# Substitutions in a minibinder against a bacterial nucleotidyltransferase

The target is a bacterial nucleotidyltransferase, or possibly one domain of it.

Target sequence: MERSKVFLERLSDFSKSLASLDEALNLDLSKFNEIELDLVKNGQIQKFEYSIELYWKIIKTFLIEQHGIETVSPKSAIKEFFGVNLIDEEEYELLIQMIDDRNRLSHIYNELFFNEIYSRLVKYLSLMQKVIKKIQ

Starting binder, 69 residues: GIMDRLYDLMRKSMKLDAGSEKYLQVQDLLDEIEHVNHILNHSTDEEEKEKARKRINELIDEGMEIIAQ

The site is mostly helical. The target's Gln46, Glu49, Tyr50 and Arg102 face binder helix 1, while its Arg10, Asp13, Lys57 and loop residue Val72 face helix 2. All structures and binding changes here are computed predictions, not observations. Each step alters the best binder so far, called the template.

## Step 1: Phe23 and Tyr24

Bearing phenylalanine in place of Tyr23 and tyrosine in place of Leu24, the binder is predicted to bind far less strongly. In the template's helix 2, Tyr23 grazes the target's loop and Leu24 rests against target Val72. The variant has no reliable pose, and the effects of the lost hydroxyl and added bulk cannot be separated.

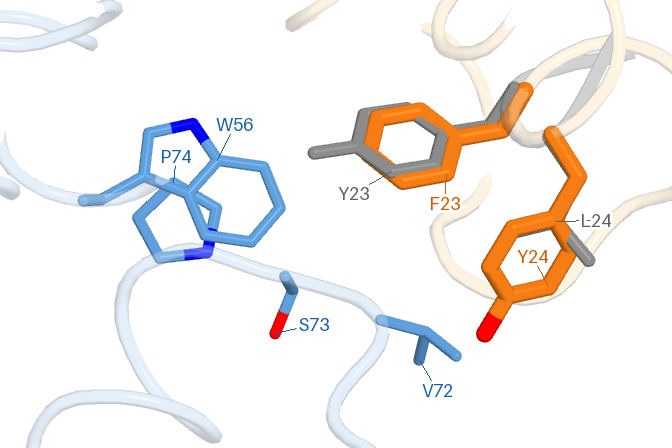
Phe23 and Tyr24 overlaid near target Val72, with old side chains gray, new ones orange and target residues blue. Dashes in these pictures mark polar contacts in a single prediction; some don't hold up in repeat predictions, and the text doesn't count them.

## Step 2: Ile7 and Asp27

Swap in isoleucine for Tyr7 and aspartate for Gln27, and predicted binding is stronger. On helix 1, Ile7 keeps tyrosine's contacts with target Gln46 and Tyr50 and adds Glu49. On helix 2, Gln27's hydrogen bond to target Lys57 gives way to salt bridges with Lys57 and Lys60, which plausibly outweigh repulsion from target Glu53.

Binder Asp4 and Tyr23 gain hydrogen bonds to target Gln46 and the Val72 backbone, respectively, while Leu24 loses its Val72 contact. Either substitution could drive the gain, and both enter the template.

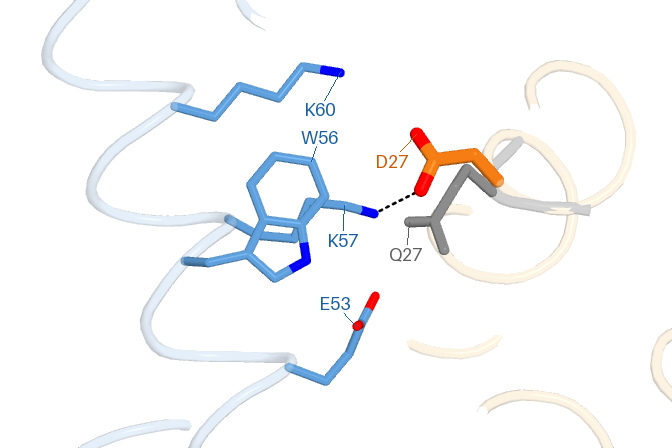
Asp27 replacing glutamine, beside target Glu53, Lys57 and Lys60.

## Step 3: Tyr7 and Ala11

With tyrosine in place of Ile7 and alanine in place of Arg11, computed binding is judged far worse, and the pose is uncertain. Alanine cannot form Arg11's salt bridge from helix 1 to target Glu49. That is the likelier cause, since the starting design accommodates Tyr7.

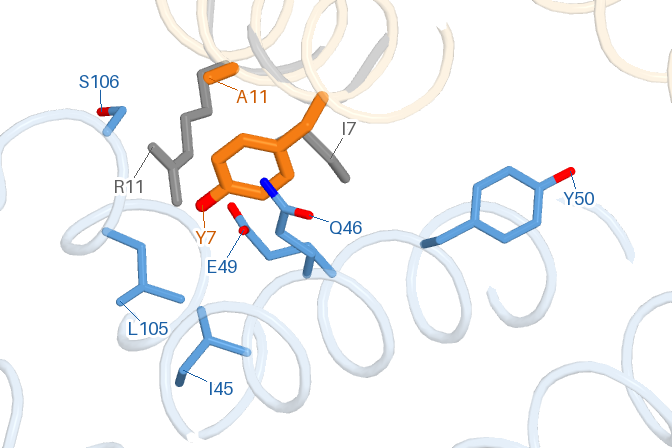
Tyr7 and Ala11 overlaid near target Gln46, Glu49 and Tyr50.

## Step 4: Lys14 and Met23

In silico, lysine in place of Met14 with methionine in place of Tyr23 sharply lowers affinity. Met14, on helix 1, lies against target Arg102 and Asn103, where a positive charge may be repelled. Met23 cannot hydrogen-bond to the target's loop. No dependable pose emerges, and either could be responsible.

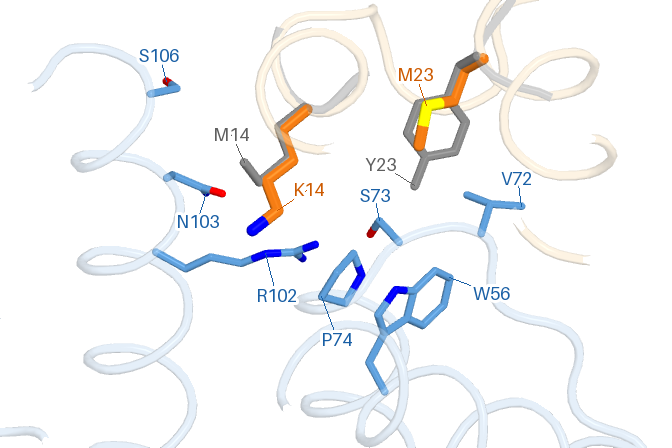
Lys14 and Met23 overlaid near target Arg102 and Val72.

## Step 5: Phe23 and Tyr35

Carrying phenylalanine in place of Tyr23 and tyrosine in place of His35, the binder is expected to bind much more weakly, with no trustworthy pose. His35, on helix 2, only brushes target Glu9. Suspicion therefore leans toward losing the Tyr23 hydroxyl, which can bond to the target's Val72 backbone.

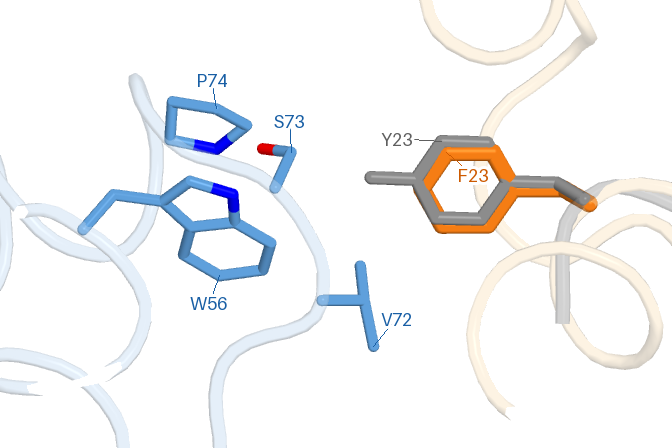
Phe23 overlaid near target Val72, Ser73 and Pro74.

## Step 6: Thr27 and Arg37

Put threonine in place of Asp27 and arginine in place of Asn37, and the model gives a far weaker binder of uncertain placement. Two helix 2 interactions are at stake together: Asp27's salt bridges to the target's lysines and Asn37's hydrogen bond to target Tyr50.

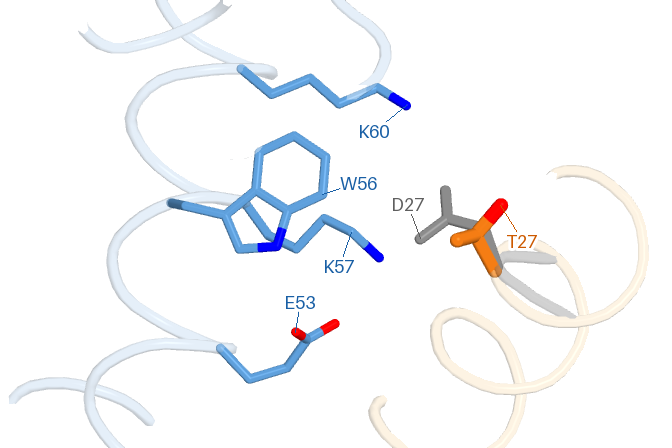
Thr27 overlaid near target Lys57 and Lys60.

## Step 7: Ile27

Against the template, isoleucine in place of Asp27 is predicted to be far worse, leaving no convincing pose. This lone substitution shows that the position matters. Presumably a hydrocarbon is a poor partner for target Lys57 and Lys60.

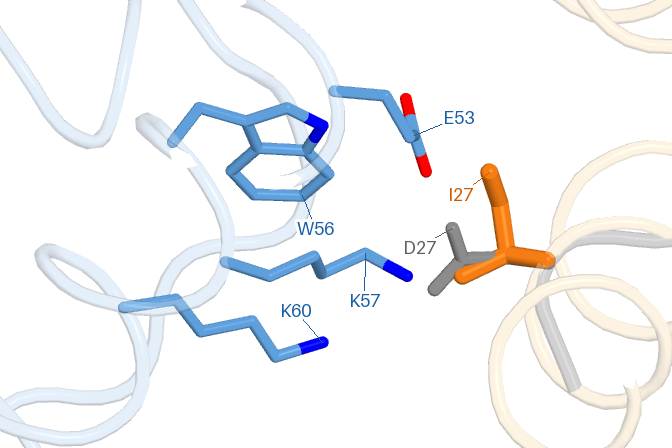
Ile27 overlaid near target Glu53, Lys57 and Lys60.

## Step 8: Arg34

With arginine in place of Glu34, modelled affinity falls steeply and the pose becomes unreliable. Glu34, on helix 2, lies against target Leu54 and Arg10 and forms a salt bridge with the latter. Reversing its charge probably turns attraction into repulsion, which any pairing with nearby target Asp13 fails to offset.

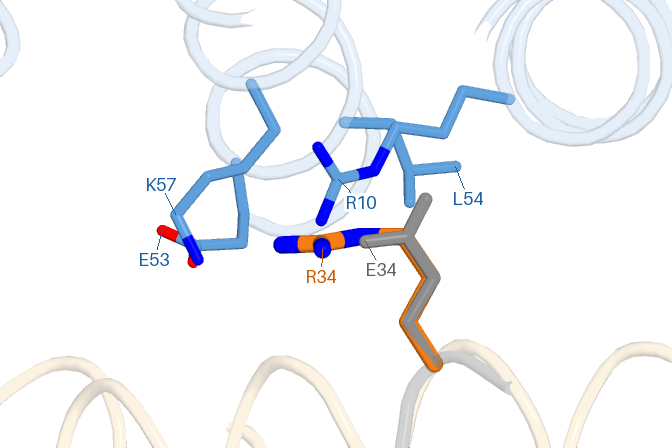
Arg34 overlaid near target Arg10 and Leu54.

## Step 9: Phe23 and Glu27

Bearing phenylalanine in place of Tyr23 and glutamate in place of Asp27, the binder is predicted to hold the target far less tightly, without a settled pose. Glutamate keeps the charge but may be too long for the same salt bridges. Phe23 again forfeits the hydrogen bond to the target's loop, so glutamate's own effect is unknown.

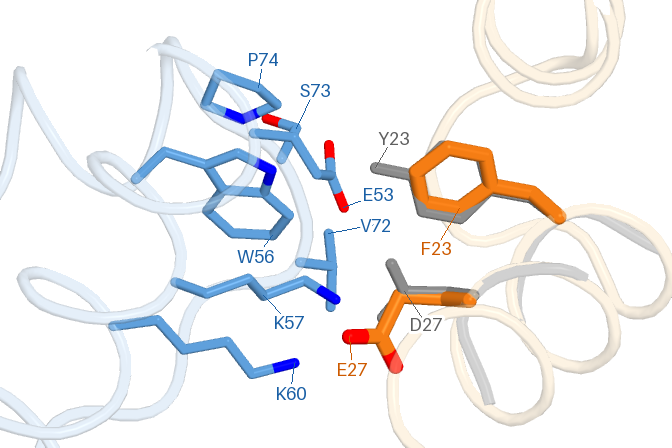
Phe23 and Glu27 overlaid near target Val72, Lys57 and Lys60.

## Step 10: Ala27

Swap in alanine for Asp27 and the binder ends up much weaker in the model, with no credible pose. Small alanine fares poorly just as isoleucine does, so the likely problem is losing a polar partner for the target's lysines, rather than crowding.

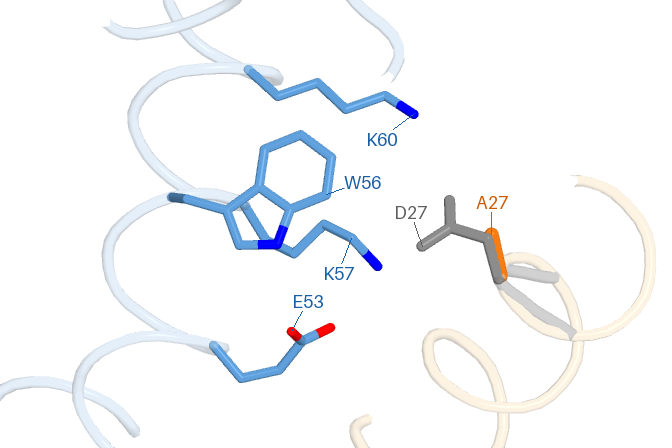
Ala27 overlaid near target Lys57 and Lys60.

## Step 11: Asn6 and His15

With asparagine in place of Leu6 and histidine in place of Lys15, computed binding is judged far worse. In the template, these helix 1 residues touch target Tyr50 and His107, respectively. The variant docks differently: Asn6 meets target Gln46, and His15 finds no consistent partner. Losing nonpolar packing on Tyr50 may contribute to the shift.

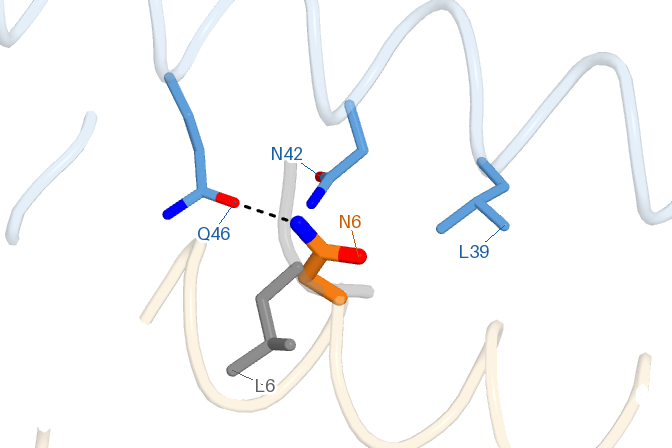
Asn6 near target Leu39, Asn42 and Gln46, with the old binder laid onto the new pose.

## Step 12: Tyr7 and Trp23

In silico, tyrosine in place of Ile7 with tryptophan in place of Tyr23 greatly reduces affinity, and the pose is doubtful. Tyr7 gives up isoleucine's fit against target Gln46, Glu49 and Tyr50. Tryptophan is bulkier than Tyr23 and may be unable to reproduce its backbone hydrogen bond.

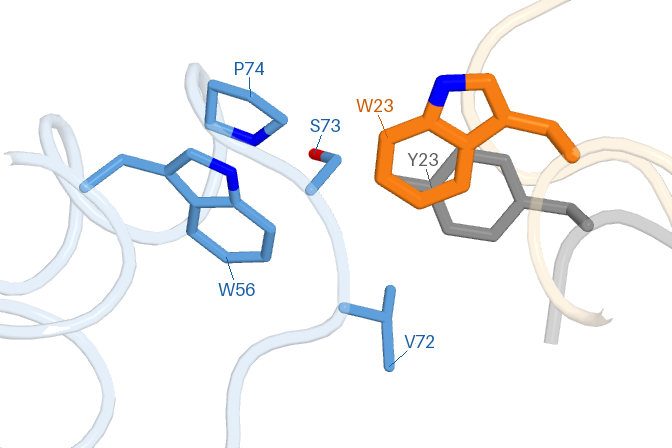
Trp23 beside target Trp56, Val72 and Pro74.

## Step 13: Asn10 and Leu42

Carrying asparagine in place of Met10 and leucine in place of His42, the binder is expected to bind far less strongly and cannot be placed reliably. Met10, on helix 1, lies across target Tyr50 and Glu53, whereas His42, on helix 2, only skims target Ser12 and Asp13. Losing methionine's long nonpolar chain seems the greater cost.

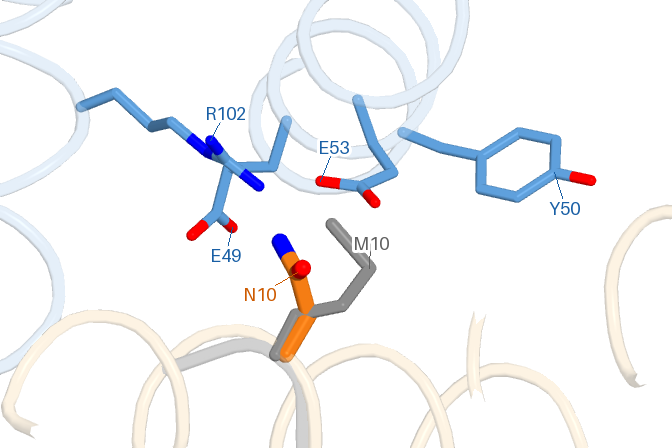
Asn10 overlaid near target Tyr50 and Glu53.

## Step 14: Trp14

Put tryptophan in place of Met14 and the model gives a far stronger binder. The side chain stays against target Arg102 and trades contact with Asn103 for Glu49. Its broad ring plausibly covers these long side chains better, and aromatic faces generally suit arginine. Binder Leu24 also regains contact with target Val72. Trp14 joins the template.

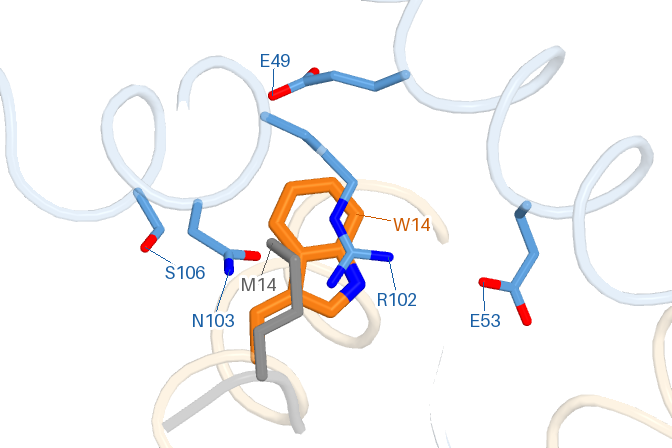
Trp14 replacing methionine, beside target Glu49, Arg102 and Asn103.

## Step 15: Tyr11 and Asn35

With tyrosine in place of Arg11 and asparagine in place of His35, predicted binding is far worse than the template's, and no firm pose is found. His35 is peripheral, so, as in step 3, the lost salt bridge to target Glu49 is the likelier explanation.

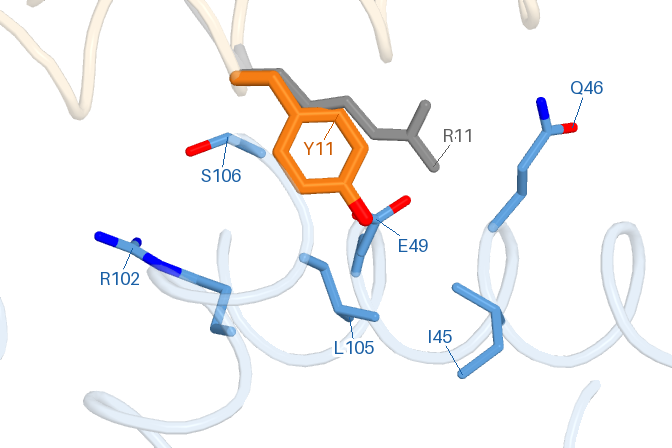
Tyr11 overlaid near target Glu49 and Arg102.

## Step 16: Leu7 and Ile35

Modelled affinity drops sharply with leucine in place of Ile7 and isoleucine in place of His35. Leu7 touches target Gln46 but loses Glu49 and Tyr50, and Ile35 makes no lasting contact. Binder Asp4 loses its hydrogen bond to target Gln46, and Leu6 leaves target Tyr50. Leucine's different branching may unsettle helix 1, though Ile35 could contribute.

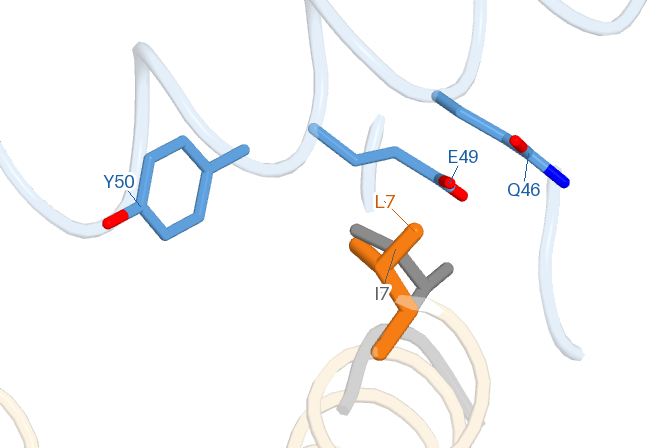
Leu7 beside target Gln46, Glu49 and Tyr50.

## The resulting design

The best design comes from step 14 and carries Ile7, Trp14 and Asp27. It is predicted to bind far better than the start, with a confidently modelled interface.

Final sequence: GIMDRLIDLMRKSWKLDAGSEKYLQVDDLLDEIEHVNHILNHSTDEEEKEKARKRINELIDEGMEIIAQ

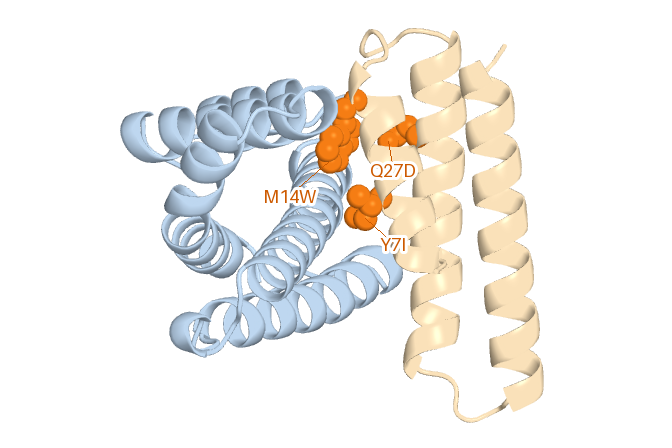
The final complex, target pale blue and binder pale orange, with changed side chains as orange spheres.

## What the predictions favor

Lone substitutions give the clearest guidance. The predictions favor tryptophan at binder position 14, against target Glu49 and Arg102, aspartate at 27, facing target Lys57 and Lys60, and glutamate at 34, beside target Arg10. They disfavor nonpolar side chains at 27 and arginine at 34.

Paired substitutions suggest, less firmly, keeping nonpolar Leu6, Ile7 and Met10 around target Tyr50, positive Arg11 opposite target Glu49, and Tyr23 bonded to the target's Val72 backbone. Binder Asp31, bridging target Arg10 and Lys57, and His38, hydrogen-bonded to target Asp13, also support the modelled interface but are untested. Overall, the predictions favor close packing along helix 1 and acidic side chains on helix 2 facing the target's positive patch.